Side-chain replacements at the interface between an antibody Fv and an OsmC family protein

The target was an OsmC family protein from Actinomycetes, and the sequence used may represent a single domain of it. The site addressed by the antibody was mostly helical, with contributions from strands and loops, and it mixed aliphatic side chains with polar and charged ones.

Target sequence: MGYAACFGTTLALLGQRGKLRADDAEIDSSVTLIPTDGGRFELGVDLRISLPSVTGEQAVGLVETAHQICPYSNATRGNIDVTLVVNGTRL

Starting Fv: VH: EVKLVESGGGLVKPGGSLKLSCAASGFTFSKYLMSWVRQTPEKRLEWVATIGASGVFIYSLDSVKGRFTFFRDNARNTLYLQMSSLRSEDTAMYFCSRVGDYLSLDYWGQGTLVTVSS VL: DVLMTQTPLSLPVGLGDQASISCRSSQSLDFEPGLTLLEWYLQKPGQSPKLLIYKASDRFSGVPDRFSGSGSGTDFTLKISRVEAEDLGVYYCFQPLHYPYTFGGGTKLEIK

The predicted pose of the binder on its target:
Amino acid sequence: MGYAACFGTTLALLGQRGKLRADDAEIDSSVTLIPTDGGRFELGVDLRISLPSVTGEQAVGLVETAHQICPYSNATRGNIDVTLVVNGTRL
Amino acid sequence: EVKLVESGGGLVKPGGSLKLSCAASGFTFSKYLMSWVRQTPEKRLEWVATIGASGVFIYSLDSVKGRFTFFRDNARNTLYLQMSSLRSEDTAMYFCSRVGDYLSLDYWGQGTLVTVSS
Amino acid sequence: DVLMTQTPLSLPVGLGDQASISCRSSQSLDFEPGLTLLEWYLQKPGQSPKLLIYKASDRFSGVPDRFSGSGSGTDFTLKISRVEAEDLGVYYCFQPLHYPYTFGGGTKLEIK
């Protein structure tokens, strides 16, 4: 919920600055519990991003840059496995 | 501990070529954007390029486009910079750096020196 | 390109003094309200640069609290409350918001 919304806002702002239309992004997020040693769990997050107006390298660049700026991405980096898929391509 | 080690620098004549490497360890290399930054003899720092975690997205200075090729081998935890058509203004200490939170350059290698001289 | 102007170019100080370094950008570095993308790096003699401050004011892991960053928009300051010998070197500001990303020209902190 918060992650997808934050990420979408970040994409829209980056798109505006780079003159790419990203305000029409659609983001589907899911959370997975990953079993670890000792009977504990770690979290995994999948973000599936559709950027219908941005293609190719530019779409990958927007998503990867957003992943460096979005506060949720920064809160999870190094702790939670986050997988990004943009326009059907797993990053 | 995060560790980055550059290699491949040397003395080369104008128009020449050189391939730099950056060996990474201590983190999941394939999950991080990486950058090249260079420092001129006058001690100016200049960002050169950023390459996405998968190697698909690459953004670089206009002055090196067509002359420098940036790529990575995530299976070998290694970042590469292939330089060609080198000019005297490319003389610098070349650093690789990891891109962390908020696009910070949070860890740097020791650098490798490239000298372009007649 | 965003021009990053640092002042002074050289800052002689006595140990224990307060030091203040300015960085001015030719464009705003505010990504959104409350989120400004400006970083400070220290390069000690013979070493590579090291991250001190990101988001204009957040200290990177392991950076002593005598370092503080402030500012937003186009005007930024790095302060060192009590200079120690290990703080000597060249300080660079950096903006990672507008392509191409750019550094300031550096401020050398040195002993009087």
């Amino acid at each position: 919920m918060g992650y997808a919304a934050c990420f979408g806002t970040t994409l829209a702002l980056l798109g505006q600055r780079g003159k790419l239309r990203a305000d029409d992004a659609e983001i589907d997020s899911s959370v997975t519990l990953i079993p670890t040693d000792g009977g504990r769990f770690e979290l995994g997050v999948d973000l599936r991003i559709s950027l219908p107006s941005v293609t190719g390298e530019q779409a990958v660049g927007l998503v990867e840059t957003a992943h460096q700026i979005c506060p949720y991405s920064n809160a999870t980096r190094g702790n939670i496995d986050v997988t990004l898929v943009v326009n059907g391509t797993r990053l | 501990e995060v560790k980055l080690v550059e290699s491949g620098g040397g003395l080369v004549k104008p128009g020449g070529s050189l391939k730099l490497s950056c060996a990474a360890s201590g983190f999941t290399f394939s999950k991080y954007l990486m950058s090249w930054v260079r420092q001129t003899p006058e001690k100016r720092l200049e960002w050169v390029a950023t390459i996405g975690a998968s190697g698909v997205f690459i953004y670089s200075l206009d002055s090196v486009k067509g002359r420098f090729t940036f790529f990575r081998d995530n299976a070998r935890n290694t970042l590469y910079l292939q330089m060609s058509s080198l000019r005297s203004e490319d003389t610098a200490m070349y650093f690789c750096s990891r891109v962390g939170d908020y696009l910070s350059l949070d860890y740097w290698g020791q650098g490798t020196l490239v000298t372009v001289s007649s | 390109d965003v021009l990053m102007t640092q002042t002074p170019l050289s800052l002689p100080v006595g140990l224990g003094d307060q030091a203040s370094i300015s960085c001015r950008s030719s464009q705003s570095l505010d990504f959104e309200p409350g989120l400004t993308l400006l970083e400070w790096y220290l390069q000690k003699p013979g070493q590579s640069p090291k991250l001190l401050i990101y988001k204009a004011s957040d200290r990177f892991s392991g950076v002593p609290d005598r370092f503080s960053g402030s500012g937003s928009g186009t005007d930024f300051t790095l302060k060192i409350s009590r200079v120690e010998a290990e703080d000597l070197g060249v300080y660079y500001c950096f903006q990672p918001l507008h392509y191409p990303y750019t550094f300031g020209g550096g401020t050398k902190l040195e002993i009087k």

Residues are numbered sequentially along each chain, without an antibody numbering scheme. Binder residues carry the prefix VH or VL, and unprefixed residues belong to the target. All structures and effects on binding were computed, and none was tested by experiment.

In the starting model, VL Phe31 of CDR-L1 lay against Thr10, Leu13, Leu14, Arg17 and Ile69. CDR-H3 covered Thr65, Gln68, Ile69 and Asn74, and CDR-H2 met the helical surface from Glu57 to Glu64. Salt bridges joined VH Lys31 to Asp81 and VH Asp101 to Arg77. Each trial was built on, and compared with, the working design, meaning the best design obtained up to that point.

1. Variant VH Y32R/VL L97P was predicted to be strongly affinity-enhancing. In CDR-H1, VH Tyr32 had rested against Arg77, and the new arginine placed a like charge beside that residue. In CDR-L3, proline gave up most of the contact that VL Leu97 had made with Arg17, while VH Leu33 separately lost contact with Gln68. These changes did not explain the gain, and neither replacement could be credited alone. Both entered the working design.

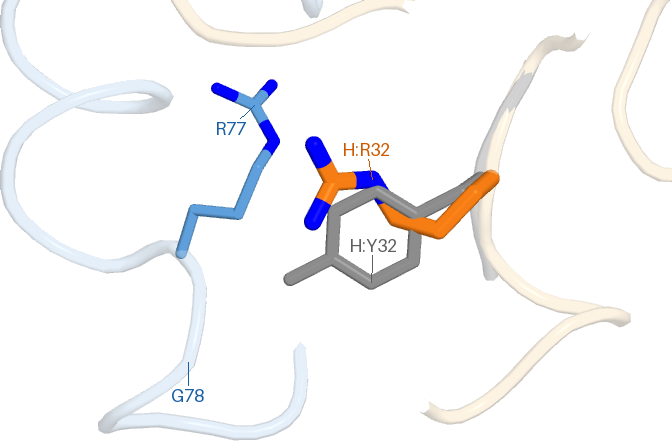
VH Y32R is shown near Arg77 and Gly78, with the old side chain in gray, the new one in orange and target residues in blue. Here and below, any dashes link polar atoms that lie close in one sampled model; the description keeps to bonds found in a majority of the models.

2. By the model's reckoning, VH G100W/VL F31Y was a far weaker binder than the working design, and it was set aside. VH Gly100 had only grazed Gln68, whereas VL Phe31 had occupied the largely nonpolar patch around Leu13, Leu14 and Ile69. The variant could not be placed reliably on the target. A bulky indole in CDR-H3 or a hydroxyl in that patch might have been responsible.

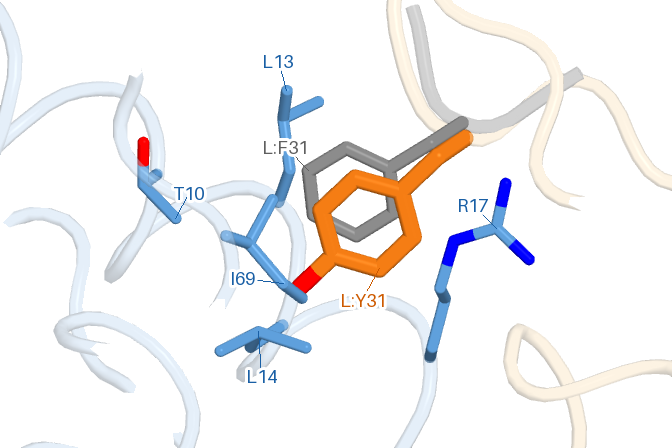
VL F31Y is laid onto the earlier design's pose beside Thr10, Leu13, Leu14, Arg17 and Ile69.

3. With VL E32L/L37F, recognition of the target was expected to deteriorate sharply, and the working design was retained. Within CDR-L1, VL Glu32 had contacted Leu13 and VL Leu37 had contacted Ile69. No dependable binding geometry emerged, so the cause remained unclear, but adding nonpolar surface beside nonpolar target residues did not ensure a better fit.

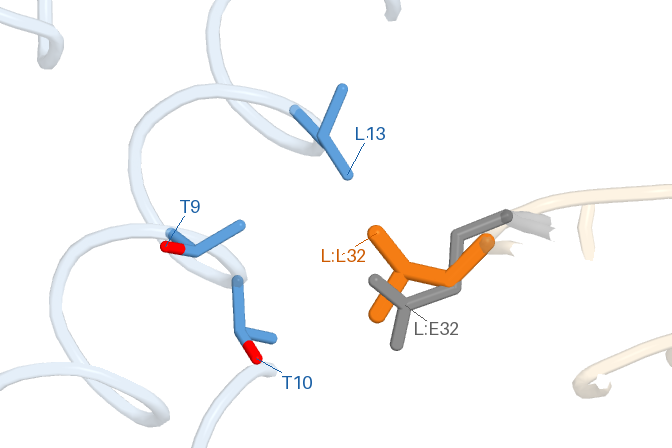
VL E32L is shown with Thr9, Thr10 and Leu13.

4. VH R32G/L103Y weakened predicted binding and was not kept. Glycine removed the like charge near Arg77 but made no persistent contact of its own. VH Leu103 had fitted against Thr65, Gln68 and Ile69, whereas tyrosine retained only Thr65, suggesting that a flat ring suited this helical surface less well than a branched chain. A new backbone hydrogen bond from VH Tyr102 to Asn74 apparently did not compensate.

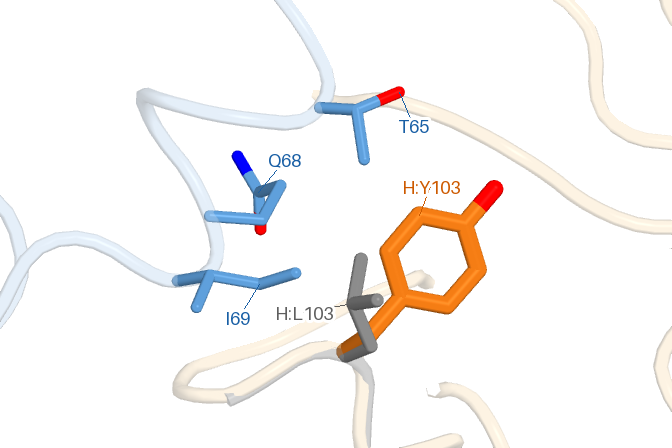
VH L103Y is shown with Thr65, Gln68 and Ile69.

5. Variant VL P97D was classed by the model as affinity-enhancing and became the working design. Proline had scarcely reached Arg17, whereas aspartate formed both a salt bridge and a backbone hydrogen bond with it. Because this replacement was made alone, the gain could be assigned to it, most plausibly through the pairing of its carboxylate with the positively charged guanidinium group.

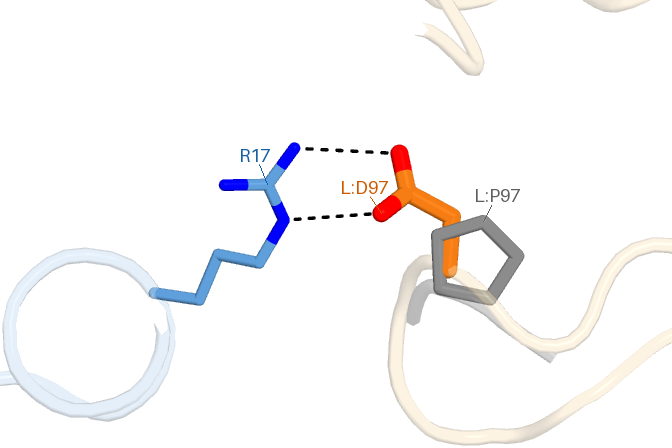
VL P97D is shown beside Arg17.

6. The model judged VH G52D/VL F31K a much weaker binder than the working design, which stayed in place. VH Gly52 had lain at the edge of Glu64, and VL Phe31 had covered the nonpolar patch. The variant had no trustworthy pose, but either replacement was chemically suspect: aspartate could repel Glu64, and lysine would bring a charge among leucine and isoleucine side chains.

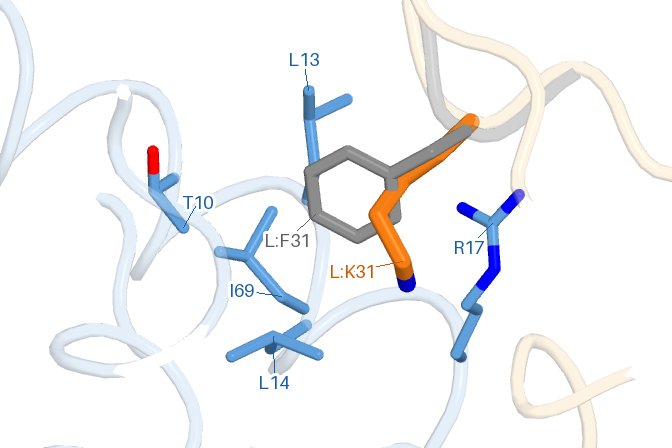
VL F31K is laid onto the earlier design's pose beside Thr10, Leu13, Leu14, Arg17 and Ile69.

7. When VH D101A/L103F was introduced, modelled recognition deteriorated greatly, and the pair was discarded. Alanine lost the salt bridge from VH Asp101 to Arg77 and most of the contact with Asn74. Phenylalanine kept Thr65 and Gln68 but, like tyrosine in trial 4, lost Ile69. Elsewhere, the salt bridge from VH Lys31 to Asp81 and the contact of VH Val56 with Val60 disappeared. Lost charge pairing and poorer packing may both have contributed.

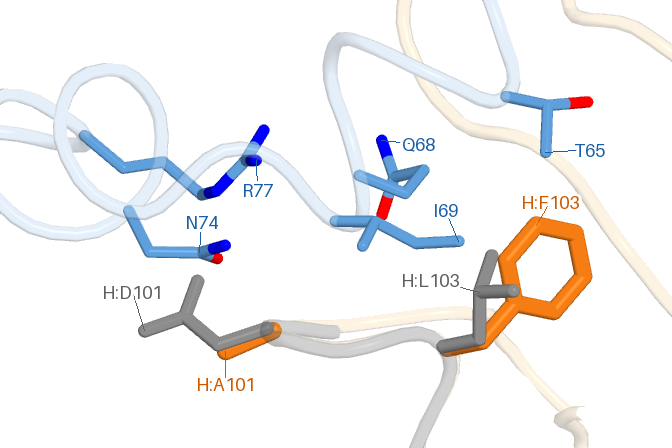
VH D101A/L103F is shown with Thr65, Gln68, Ile69, Asn74 and Arg77.

8. VH G100S/VL F31I greatly weakened computed binding and was not adopted. Serine, like the glycine before it, only brushed Gln68. Isoleucine reduced the broad footprint of VL Phe31 to glancing contact with Leu13 and Arg17, which suggested that hydrophobicity alone could not substitute for the ring. VL Asp97 also lost its backbone hydrogen bond to Arg17, although VL His98 gained contact with that residue.

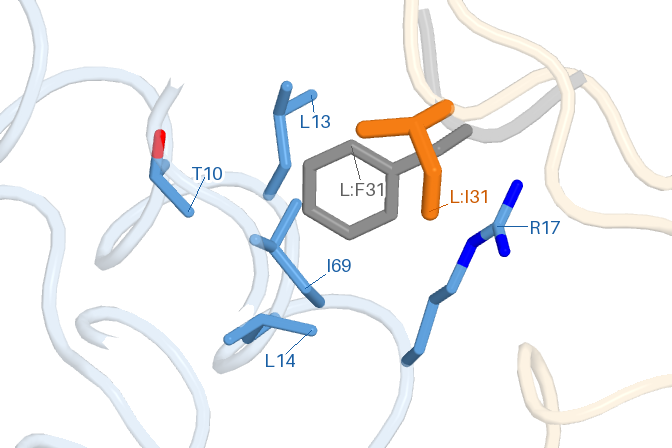
VL F31I is shown with Thr10, Leu13, Leu14, Arg17 and Ile69.

9. Variant VL F31S/E32N was predicted to be strongly affinity-lowering, so the working design stood. Both original residues had touched Leu13, with the phenylalanine also covering the surrounding patch. The model found no reliable placement for the variant. Smaller polar side chains probably offered too little surface to this nonpolar region.

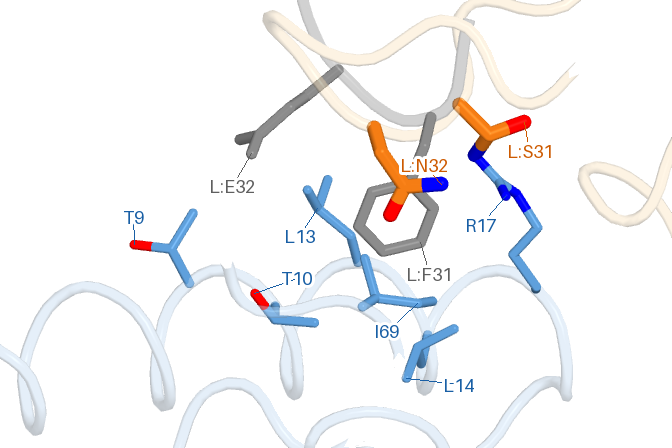
VL F31S/E32N is shown with Thr9, Thr10, Leu13, Leu14, Arg17 and Ile69.

10. By the model's estimate, VH A53P/F57H was about as good a binder as the working design, and it was not carried forward. Proline, which has no backbone amide hydrogen, exchanged the hydrogen bond from VH Ala53 to Glu64 for packing against that residue. Histidine kept the contact of VH Phe57 with Gly61 and added the target's Glu57, while VH Leu33 regained Gln68. The gains and the loss may have roughly cancelled.

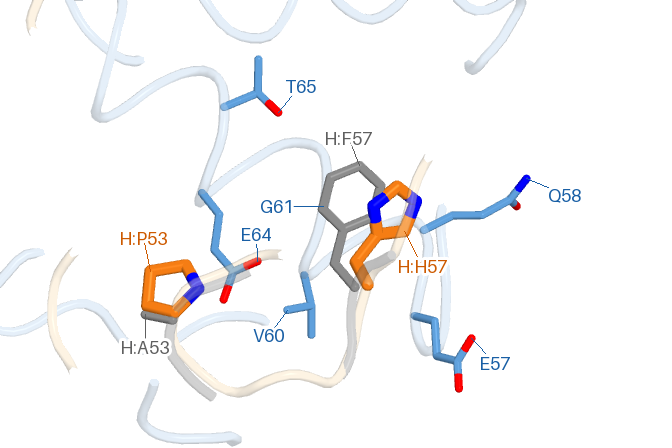
VH A53P/F57H is shown with Glu57, Gln58, Val60, Gly61, Glu64 and Thr65 of the target.

11. With VH L33N/V56I, recognition was expected to improve, and both replacements joined the working design. VH Leu33 had simply leaned on Glu64, whereas asparagine hydrogen-bonded to its backbone. Isoleucine preserved the contacts of VH Val56 with Glu57 and Val60. VH Ala53 lost its hydrogen bond to Glu64, but VH Ser54 now bonded to that residue through both backbone and side chain, and VH Lys31 bonded to the backbone of Val82. This richer polar network plausibly underlay the gain, although the two replacements were not tested separately.

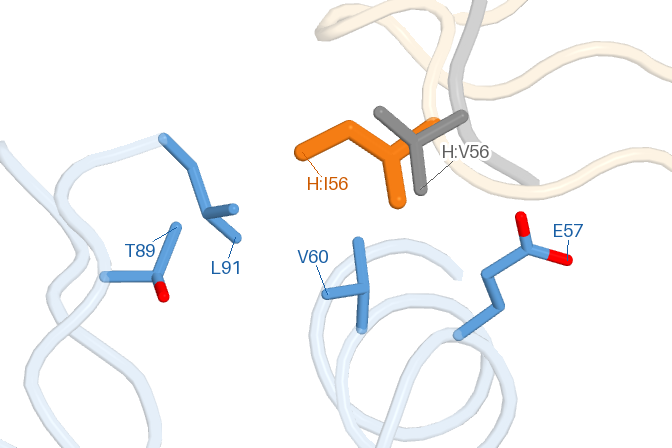
VH V56I is shown with Glu57, Val60, Thr89 and Leu91.

12. VH Y59M left predicted binding essentially unchanged, and the tyrosine was retained. VH Tyr59 had made only marginal contact with Gly61 and Thr65, and methionine made none that persisted. Nearby, VH Phe57 traded contact with Gln58 for Val60. The tyrosine therefore appeared to contribute little in this design.

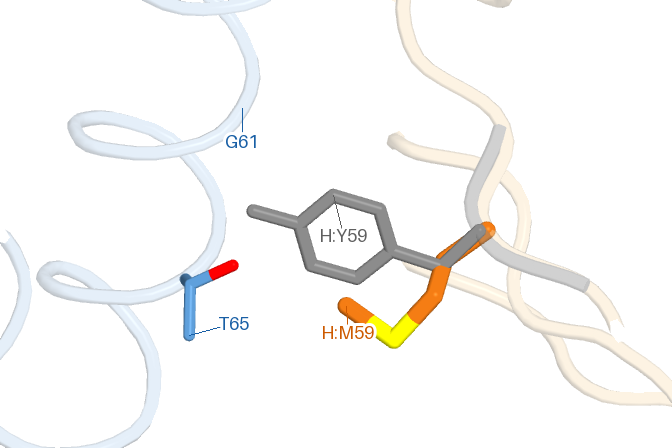
VH Y59M is shown with Gly61 and Thr65.

13. Variant VH S54G/Y59F was classed by the model as strongly affinity-lowering and was dropped. Glycine lost the hydrogen bonds from VH Ser54 to Glu64, and VH Phe59 made no stable contact. VH Lys31 also lost its bond to Val82, and VH Phe57 parted from Glu57 and Gln58. Since methionine had been tolerated at VH position 59, removal of the serine was the likelier cause.

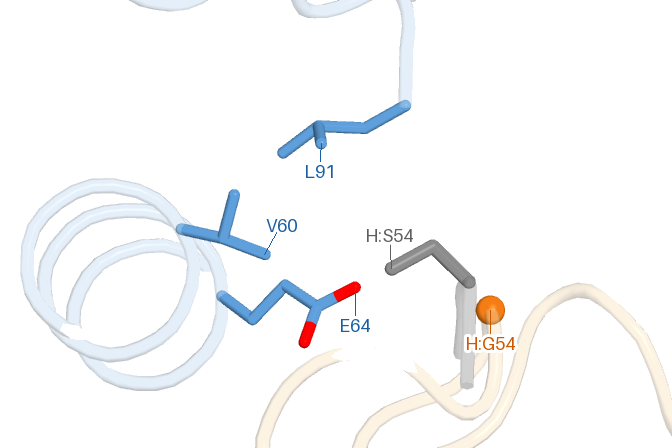
VH S54G is shown with Val60, Glu64 and Leu91.

14. The model rated VL F31P a far weaker binder than the working design, and the phenylalanine was kept. Of the patch that VL Phe31 had covered, proline reached only Leu13, and VL Asp97 lost its backbone hydrogen bond to Arg17. This single replacement isolated the importance of VL position 31. The small proline ring probably could not span the patch and may also have constrained the loop.

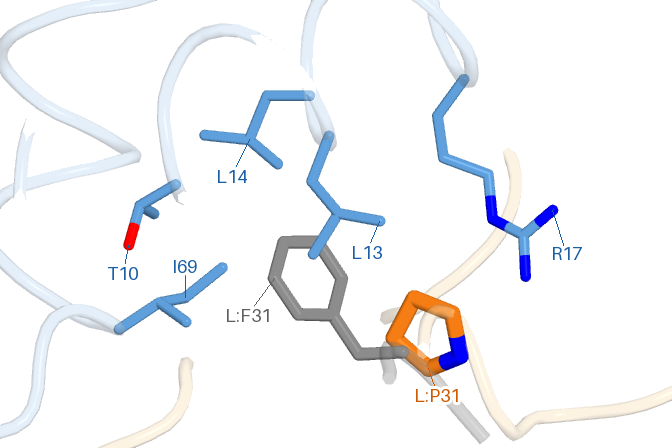
VL F31P is shown with Thr10, Leu13, Leu14, Arg17 and Ile69.

15. When VH A53Y/Y102N was introduced, modelled recognition improved, and the variant became the working design. VH Ala53 had by then retained little contact with Glu64, whereas tyrosine made a backbone hydrogen bond to it and lay against both Glu64 and Leu91. At VH position 102, asparagine preserved the main-chain hydrogen bond with Gln68 and replaced packing against Ile69 and Asn74 with a hydrogen bond to Asn74. The added ring surface, the new polar contact or both apparently outweighed the loss of the salt bridge from VH Lys31 to Asp81 and of the contact between VL Phe31 and Arg17.

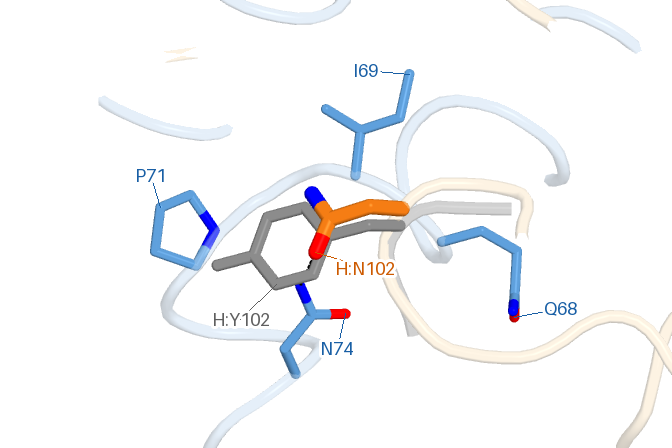
VH Y102N is shown with Gln68, Ile69, Pro71 and Asn74.

16. VH Y53K/VL F31V severely weakened predicted binding and was rejected. It removed the aromatic ring beside Glu64 and Leu91 together with the one covering Thr10, Leu13, Leu14 and Ile69, and no credible pose remained. Lysine might in principle have paired with Glu64, but valine was probably too small for its patch, in keeping with the earlier replacements of VL Phe31.

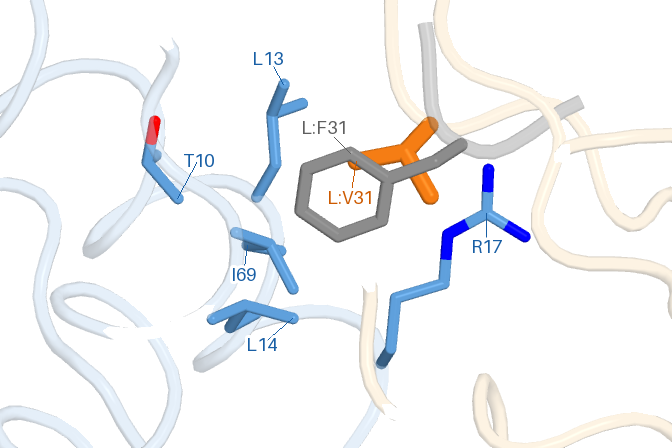
VL F31V is shown with Thr10, Leu13, Leu14, Arg17 and Ile69.

17. Variant VH R32D/F57R was predicted to be strongly affinity-lowering and was not retained. VH Arg32 had lain against Arg77 despite their like charges, whereas the shorter aspartate hardly reached it and formed no salt bridge. VH Phe57 had covered Glu57, Gln58 and Gly61, but arginine kept only Gly61. Both replacements offered nominally complementary charges, yet both appeared to sacrifice packing without gaining an ion pair.

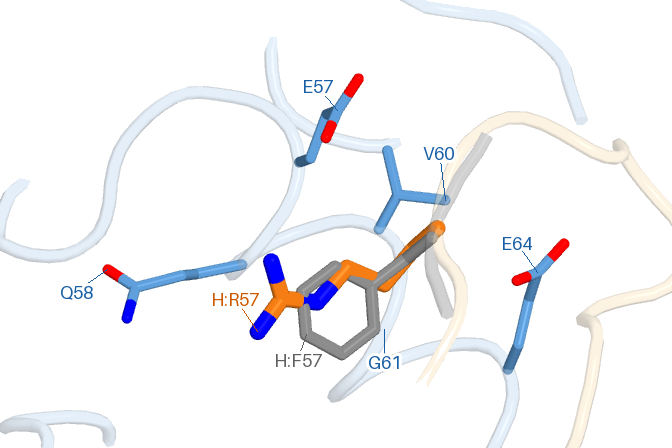
VH F57R is shown with Glu57, Gln58, Val60, Gly61 and Glu64 of the target.

18. By the model's reckoning, VH S54N was a far weaker binder than the working design, and the serine was kept. VH Ser54 had hydrogen-bonded to Glu64 and touched Leu91, whereas asparagine only skimmed Val60, Glu64 and Leu91. VH Lys31 regained its salt bridge to Asp81, and Arg17 recovered contact with VL Phe31 while losing VL His98. Taken with trial 13, the result suggested that this position needed a small hydroxyl side chain, which neither glycine nor a longer amide could mimic.

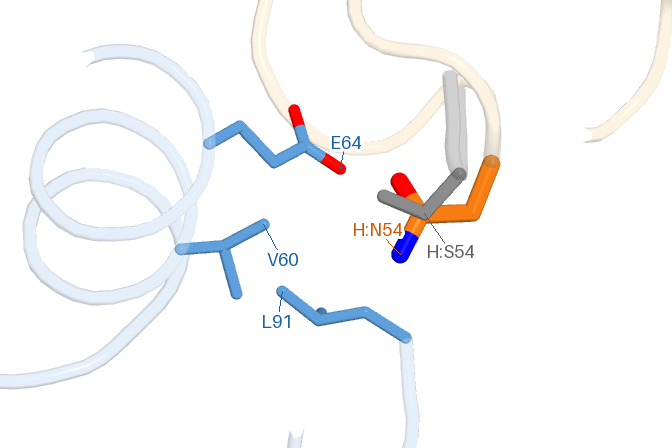
VH S54N is shown with Val60, Glu64 and Leu91.

The best design overall was the one obtained in trial 15. It differed from the start by VH Y32R/L33N/A53Y/V56I/Y102N and VL L97D, was predicted to bind far better than the starting Fv, and had a confidently modelled interface.

Final Fv: VH: EVKLVESGGGLVKPGGSLKLSCAASGFTFSKRNMSWVRQTPEKRLEWVATIGYSGIFIYSLDSVKGRFTFFRDNARNTLYLQMSSLRSEDTAMYFCSRVGDNLSLDYWGQGTLVTVSS VL: DVLMTQTPLSLPVGLGDQASISCRSSQSLDFEPGLTLLEWYLQKPGQSPKLLIYKASDRFSGVPDRFSGSGSGTDFTLKISRVEAEDLGVYYCFQPDHYPYTFGGGTKLEIK

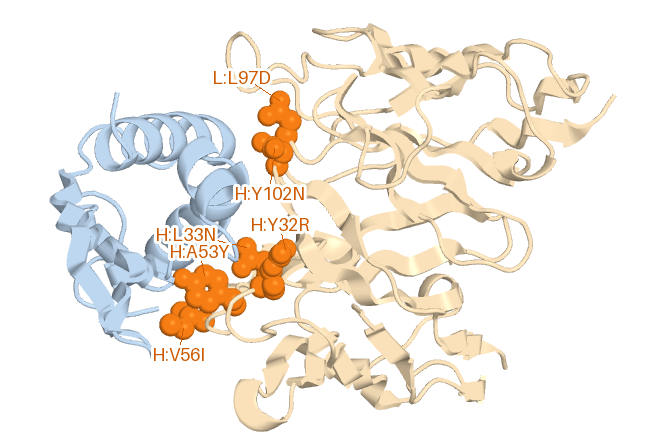
The whole final complex is shown with the target in pale blue, the binder in pale orange and the side chains that differ from the start as orange spheres.

Taken together, the predictions favored phenylalanine at VL position 31, over Thr10, Leu13, Leu14 and Ile69. Every variant that replaced it fared far worse, although only proline was tested alone. Single replacements also supported aspartate at VL position 97, paired with Arg17, and serine at VH position 54, hydrogen-bonded to Glu64.

Less directly, the paired trials favored VH Asn33 and VH Tyr53 around Glu64, with VH Ile56 and a ring at VH position 57 along the same helical surface. In CDR-H3 they favored VH Asp101 opposite Arg77, VH Asn102 bonded to Gln68 and Asn74, and the branched VH Leu103 against Thr65, Gln68 and Ile69. VH Arg32 persisted without a clear explanation, and VH position 59 tolerated methionine, although its tyrosine hydrogen-bonded to Gly61 and Thr65 in the final model. The predictions argued against smaller or more polar residues at VL position 31, loss of the hydroxyl at VH position 54, aromatic rings at VH position 103, and charges that gave up packing without forming a salt bridge.